Scientist: This site on dTDP-glucose 4,6-dehydratase mixes aromatic side chains, charges and exposed backbone, so a binder must cover greasy surface without stranding polar groups. The target is: MTISNCSNNYGPWQFPEKLIPLITLNALEGKPLPVYGDGRNVRDWLYVEDHCEAIWTIMSRGRRGETYNIGGNSEEENIAVVHGICDILDEIRPRAGAGPRRELITFVTDRPGHDWRYAIDSSKLQSELGWAPRESFRTGLRKTILWYLENSRWVSRVRSGEYLKWIDEHYGPGGR

The starting minibinder, of 64 residues, is: MATVEVEYPGLPGSVDIEVDEEAEQVQQLLEVEIEGELYLLLIQLNKIDGEYDPDVFLVPIKDL

The predicted pose of the binder on its target:
């Protein structure tokens, strides 16, 4: 069984160098929010729990030798994503003595390797295996932001490398 | 086939992922145990300029 194409994933537990967690954490800390170009590049977004269910569905019930695309049905411009993060954070963690978090947006020169434009059609997965994303981008984005707010210890350990040290101490090659 | 080394939280050093060298995306789902709790390690590799760019989640199974 083979997955051919998948959308941009997002959600809790994402390693924090990707767009959504990076922007969320920088916005919380009052740091610049880098946006490539004018932010008009469009990505399809897939909530992590929906992605895990899709993979499980394909592994369990997919036909041998078949290829399935996994789409989130949630196309958004990158700038709209950043605006959404800023607005949600301004609502739930207002900044004392500072303006809206959108003021932190900093446009940077677009990088050639970041031109990612996959349009994901998951109709085969839906029609053959009955899978569809359940999380809308609006609700999934809010859940993701709240998760990062509530899990600062995890974020600190991941950023500092402490989590990797803990794993080195407790999970070795023979640790199955 | 080729092997791509992925570094991420949740495993010591890195994990080797076998890929079809012509694949533009690769997904892998692994079960790992950390401090007595089970997690799904979701890895997506996107090929950008001939190199794989990883996107990694470490999802607690109890929360699924």
């Amino acid at each position: 069984m083979t997955i051919s194409n998948c959308s941009n994933n997002y959600g809790p537990w994402q390693f924090p160098e990707k767009l959504i967690p990076l922007i969320t954490l920088n916005a919380l800390e009052g740091k610049p929010l880098p946006v490539y170009g004018d932010g008009r590049n469009v990505r399809d977004w897939l909530y992590v729990e929906d992605h895990c269910e899709a993979i499980w569905t394909i592994m369990s019930r997919g036909r041998r030798g078949e290829t399935y695309n996994i789409g989130g049905n949630s196309e958004e411009e990158n700038i709209a994503v950043v605006h959404g993060i800023c607005d949600i954070l301004d609502e739930i963690r207002p900044r004392a003595g500072a303006g809206p978090r959108r003021e932190l947006i900093t446009f940077v020169t677009d990088r050639p390797g970041h031109d990612w434009r996959y349009a994901i059609d998951s109709s085969k997965l839906q029609s053959e295996l009955g899978w569809a994303p359940r999380e809308s981008f609006r609700t999934g984005l809010r859940k993701t932001i709240l998760w990062y707010l509530e899990n600062s210890r995890w974020v600190s350990r991941v950023r500092s490398g402490e989590y990797l040290k803990w794993i080195d101490e407790h999970y070795g090659p023979g640790g199955r | 086939m080729a092997t791509v080394e992925v570094e991420y939280p949740g495993l010591p050093g890195s994990v080797d992922i076998e890929v079809d060298e012509e694949a533009e995306q690769v997904q892998q789902l692994l079960e790992v145990e950390i401090e007595g709790e089970l997690y799904l390690l979701l890895i997506q590799l996107n090929k950008i300029d001939g190199e794989y760019d990883p996107d990694v989640f470490l999802v607690p199974i109890k929360d699924l």

Colleague: The structures, and each verdict on whether binding rises, falls or holds, are computed rather than measured.

Scientist: Does the first round, E7A+Y8H, undermine what the starting design does well?

Colleague: No, it is predicted to build on it. Neither loop position had a steady contact before. Now A7 packs against target W166 and H170, and its backbone hydrogen-bonds to target Y171. H8 nestles among target W13, F15 and W154 and hydrogen-bonds to the W13 backbone. The loop seems to suit this aromatic patch, though the round cannot divide the credit. This becomes the working design.

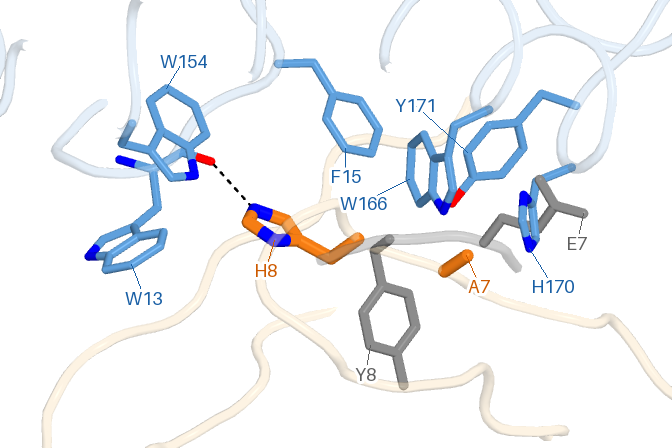
E7A+Y8H by target W13, F15, W154 and W166, with the old binder overlaid on the new pose, old side chains gray, new ones orange and target residues blue. Throughout, dashed lines are the polar contacts of just the one model drawn; the text follows the consensus of the predictions, so the two can differ.

Scientist: Does Y39M+F57S improve affinity?

Colleague: No, predicted affinity drops. M39 settles against target W13, which Y39 only grazed. But F57 lay across target N9, Y10, G11, Q14 and V48, and serine hardly reaches that surface. The salt bridge from binder D53 to target K18 also goes. Losing the ring is the likely cost, though it isn't isolated.

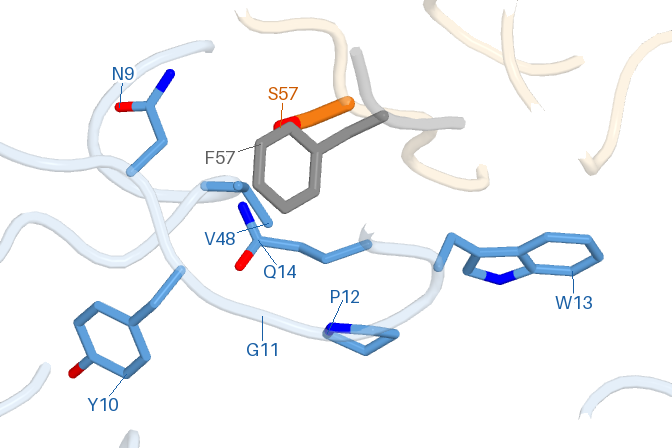
F57S beside target N9, Y10, G11, Q14 and V48.

Scientist: Tell me what E51D does to affinity.

Colleague: It leaves computed affinity about the same, so E51 stays. Glutamate brushes target P173 and G174, and aspartate brushes target R176. Neither acid seems engaged enough to matter.

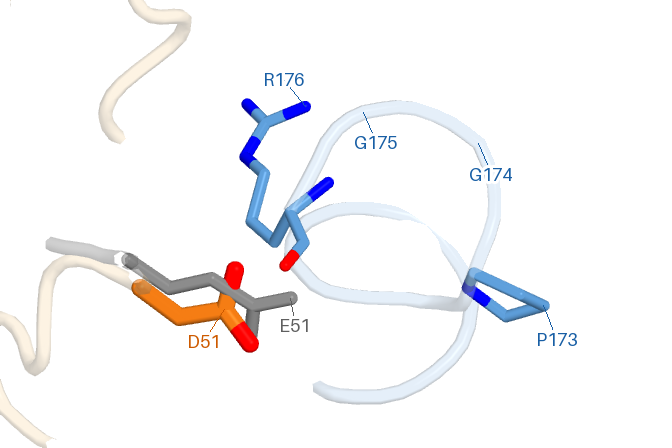
E51D near target P173, G174, G175 and R176.

Scientist: Should E5R be considered a gain-of-binding swap?

Colleague: Yes, it gains predicted binding and is kept. Both side chains only skim target Y171, although binder A7 now packs against that ring too. The charge reversal may help indirectly, but R5's own contacts don't explain the gain.

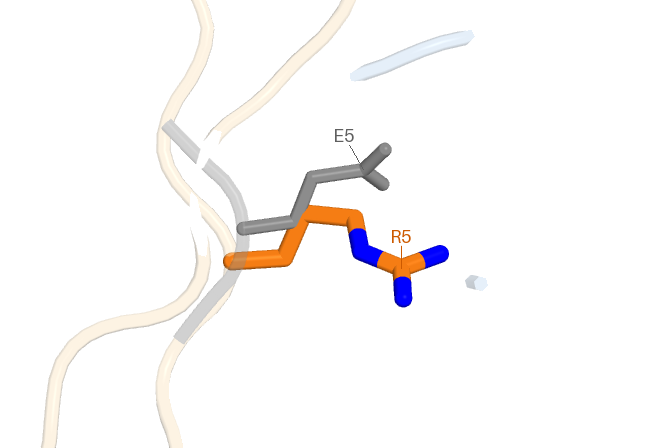
E5R, with no target residue close enough to draw.

Scientist: Does Q25P+D49N strengthen or weaken the complex?

Colleague: It greatly weakens the modelled complex. Q25 rested on target C6 and hydrogen-bonded to its backbone; proline does neither. Binder Q44 also loses its bond to the backbone of target S7. Position 49 has no steady contact either way, so I suspect the proline, which can also distort a strand.

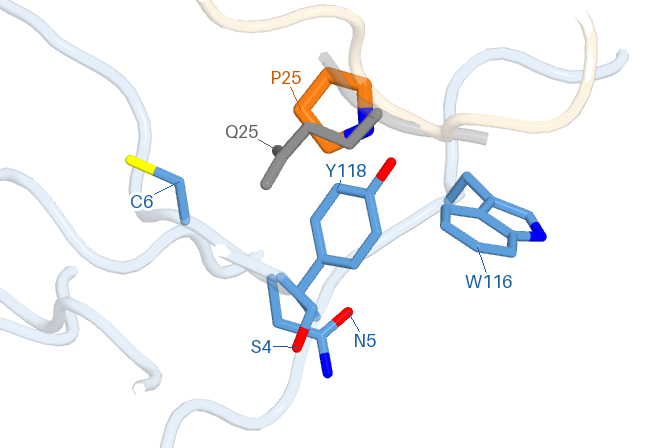
Q25P beside target S4, N5 and C6.

Scientist: Does A7E improve complementarity at the interface?

Colleague: No, predicted binding worsens. Alanine's packing with target W166, H170 and Y171 disappears, as does its backbone hydrogen bond, and glutamate merely grazes target Y163. This reversal isolates position 7, suggesting that a long, charged side chain fits poorly among these rings.

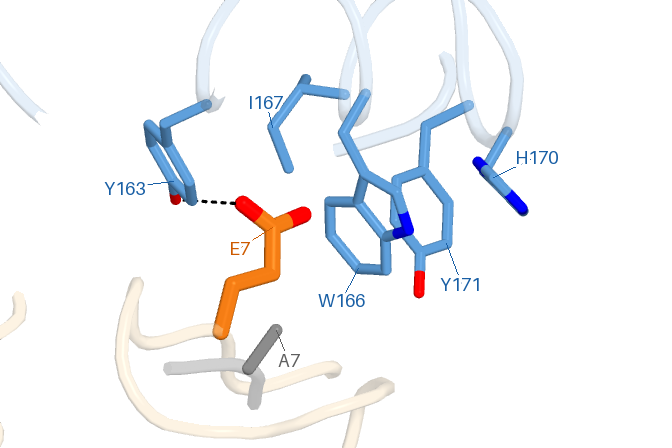
A7E near target Y163, W166, H170 and Y171.

Scientist: Does R5Y undermine what the working design does well?

Colleague: Yes, severely, in the prediction. Tyrosine loses arginine's faint touch on target Y171, the pose shifts, and binder A7 lets go of target H170 and Y171. Position 5 may influence how the nearby loop is seated.

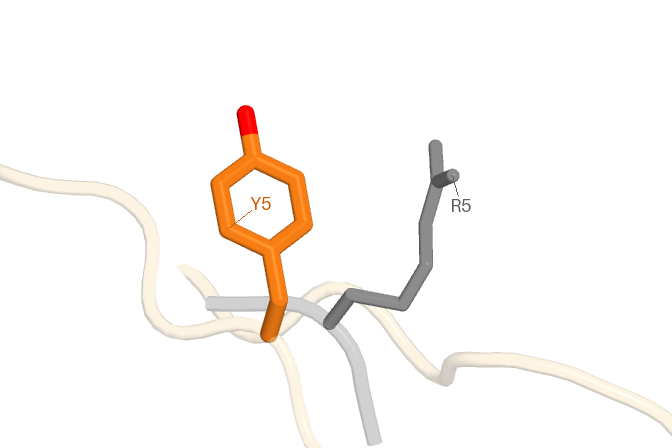
R5Y, with no target residue within drawing range.

Scientist: Can you tell me whether V56P improves affinity?

Colleague: Yes, expected affinity improves, and P56 joins the working design. Like valine, it packs against target F15. Elsewhere, binder L40 and L64 gain contact with target W56, while hydrogen bonds to target N9 and K18 are lost. Proline may hold the backbone in a useful shape, though the local contact doesn't reveal the reason.

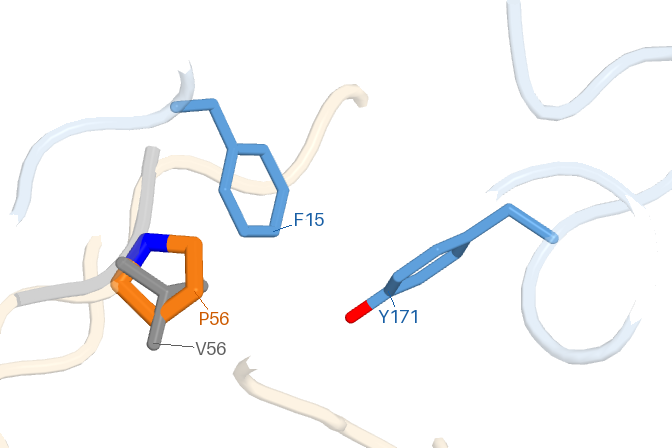
V56P beside target F15 and Y171.

Scientist: What does H8Y+L58S do to affinity?

Colleague: It lowers predicted affinity. Y8 keeps the hydrogen bond to the target W13 backbone, but lies against target F15 instead of W13 and W154. S58 trades leucine's packing on target W13 for a backbone hydrogen bond. Poorer cover of the tryptophans is a plausible cause, and either swap could be responsible.

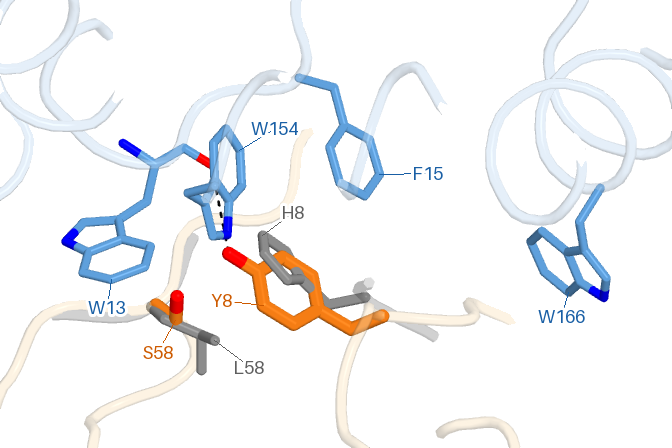
H8Y+L58S with target W13, F15, W154 and W166.

Scientist: Is L29I+F57W a gain-of-binding variant?

Colleague: No, it loses a great deal of predicted binding. L29 touched target C52, I55 and W56, whereas isoleucine reaches only I55 on that helix. W57 meets the same residues as phenylalanine, so its bulk adds no partners. Binder H8 also loses its bond to target W13. Either shape change might unsettle the fit.

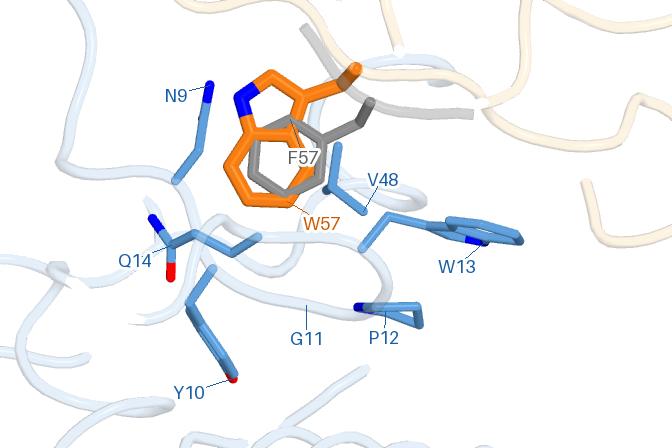
F57W beside target N9, Y10, G11, Q14 and V48.

Scientist: Does L29F alone strengthen or weaken the complex?

Colleague: It sharply weakens the computed complex. The ring keeps target I55 but exchanges C52 and W56 for M1 and M59. Meanwhile binder H8 loses hold of target W13 and W154. I infer that extra bulk against the helix disturbs the seating of the loop.

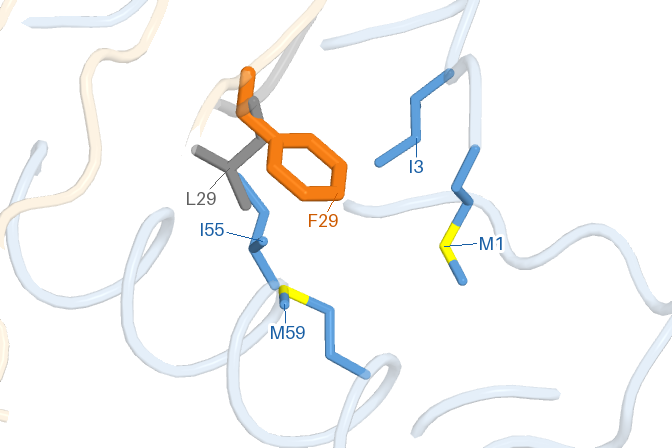
L29F near target M1, I3, I55 and M59, with the old binder overlaid on the new pose.

Scientist: Does D55H make the interface more complementary?

Colleague: No, modelled binding worsens. Histidine still leans on target K18 but loses aspartate's hydrogen bond to target Q14. It also removes a negative charge beside that lysine. Hydrogen bonds gained elsewhere apparently don't compensate.

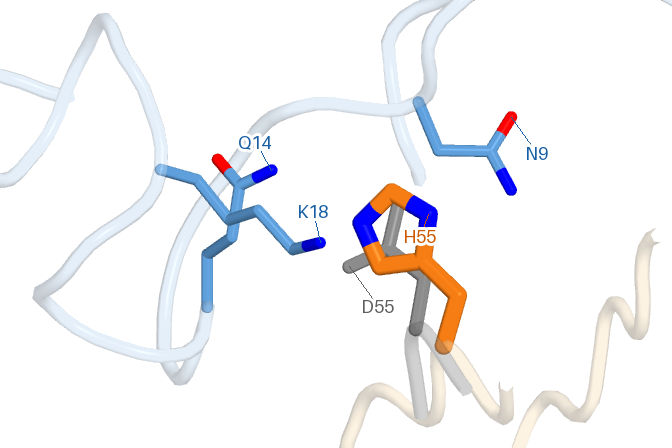
D55H beside target N9, Q14 and K18.

Scientist: Does Q27N undermine the working design?

Colleague: No, it is predicted to build on it, and it carries forward. The shorter amide keeps target C6 and moves from target I3 to H51. Binder P54 also regains its backbone hydrogen bond to target K18. Since the chemistry is so similar, reach is probably what matters.

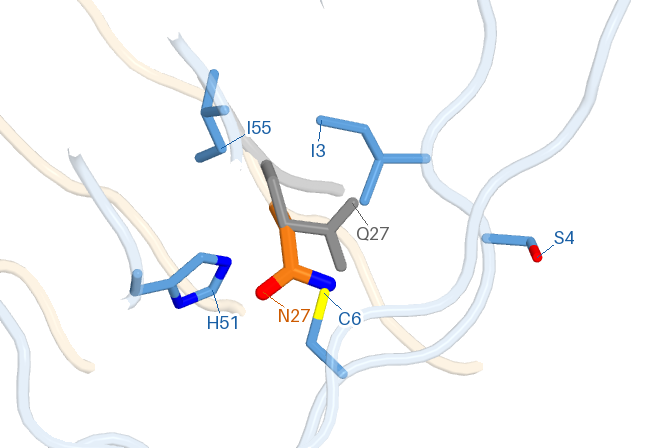
Q27N among target I3, C6, H51 and I55.

Scientist: Does affinity improve with A7P+L64I?

Colleague: No, it is expected to drop. P7 packs against target W166, I167 and Y171, but lacks alanine's contact with H170 and backbone bond to Y171. I64 keeps target E49 and C52 while losing W56. Both swaps give something up, so neither takes sole blame.

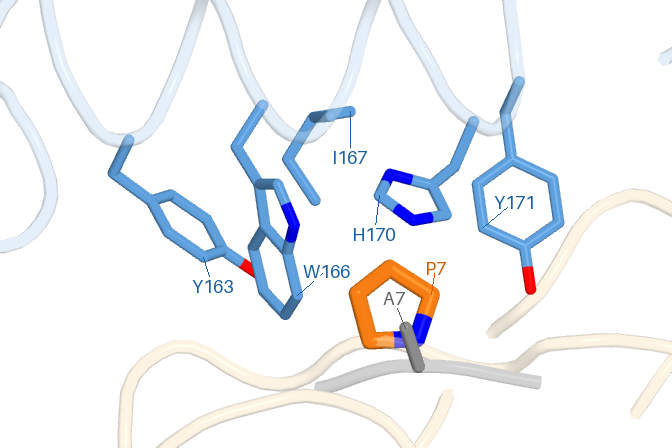
A7P beside target W166, I167, H170 and Y171.

Scientist: Tell me what G10L+L29I does to affinity.

Colleague: It lowers predicted affinity steeply. G10 only brushed target W13, W154 and R157. Leucine packs against W13, but binder H8 loses target W154, and binder P9 loses target Y163 and its backbone bond to R157. I29 retains leucine's contacts with target C52 and I55. The loop may need glycine's flexibility, yet both rounds containing L29I fare badly, so it remains a suspect.

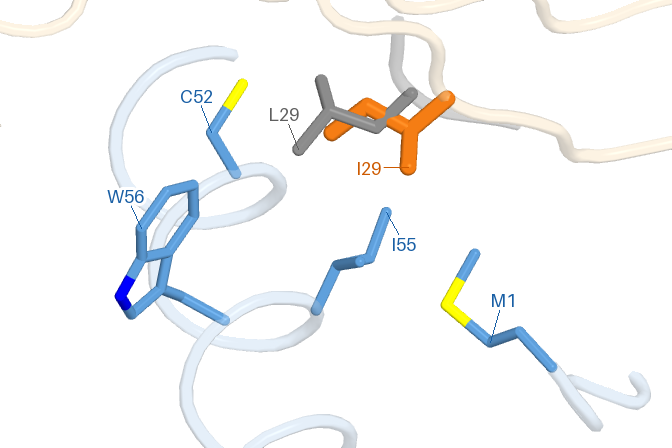
L29I near target M1, C52, I55 and W56.

Scientist: Should D63P count as a gain-of-binding swap?

Colleague: No, it loses computed binding. D63 sat near the like-charged target E49, and proline has no steady contact. But binder L64 comes away from target E49 and C52, and binder L40 from target W56. Stiffening the tail may cost more than relieving the repulsion earns.

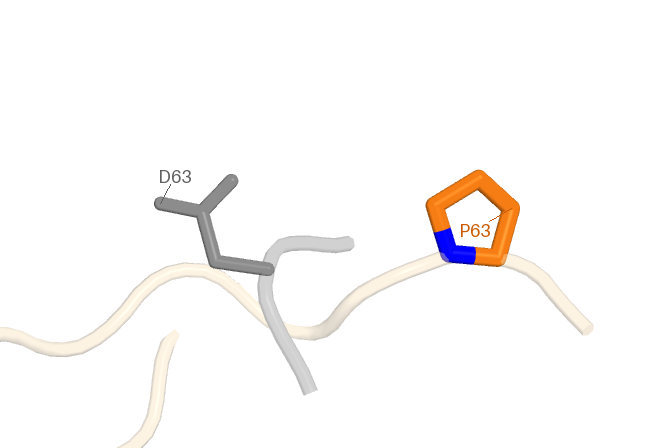
D63P with the old binder overlaid on the new pose and no target residue close enough to draw.

Scientist: Which design is best overall?

Colleague: The working design carrying E5R+E7A+Y8H+Q27N+V56P. It is predicted to bind far better than the start, with a confidently modelled interface. Its sequence is: MATVRVAHPGLPGSVDIEVDEEAEQVNQLLEVEIEGELYLLLIQLNKIDGEYDPDPFLVPIKDL

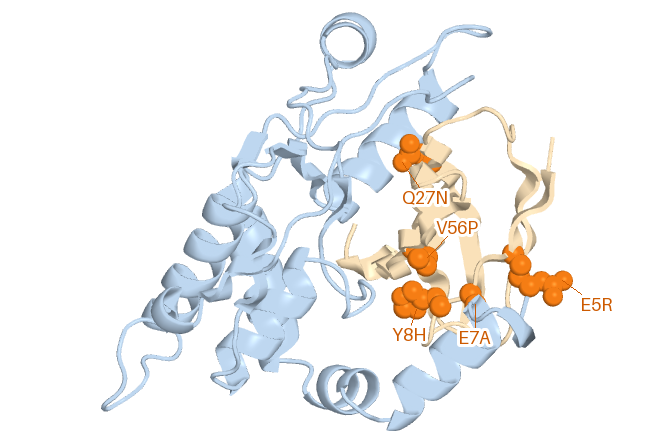
The whole final complex, with the target pale blue, the binder pale orange and side chains that differ from the start as orange spheres.

Scientist: What does this target want from a binder?

Colleague: The predictions favor a compact loop against the target's aromatic patch, with small A7 beside H8 and P9. Along the target helix bearing C52, I55 and W56, they favor medium aliphatic side chains, supplied by binder L29, L40, L42, V59 and L64. Binder F57 lays a ring across target N9 to G11, while binder P56 and L58 cover target F15 and W13.

Among the binder's polar residues, they favor Q25 and Q44 bonding to target backbone, a short amide at 27, and the acids D53 and D55 by target K18 and Q14. Arginine is the best residue tried at binder position 5, for unclear reasons.

They disfavor glutamate at binder position 7, aromatic swaps at 5 and 29, histidine at 55 and proline at 63. Paired swaps also caution against resizing F57, enlarging G10, isoleucine at 29 and proline at 7 or 25. Above all, they argue against local gains that pull the binder's loop off the target's aromatic patch.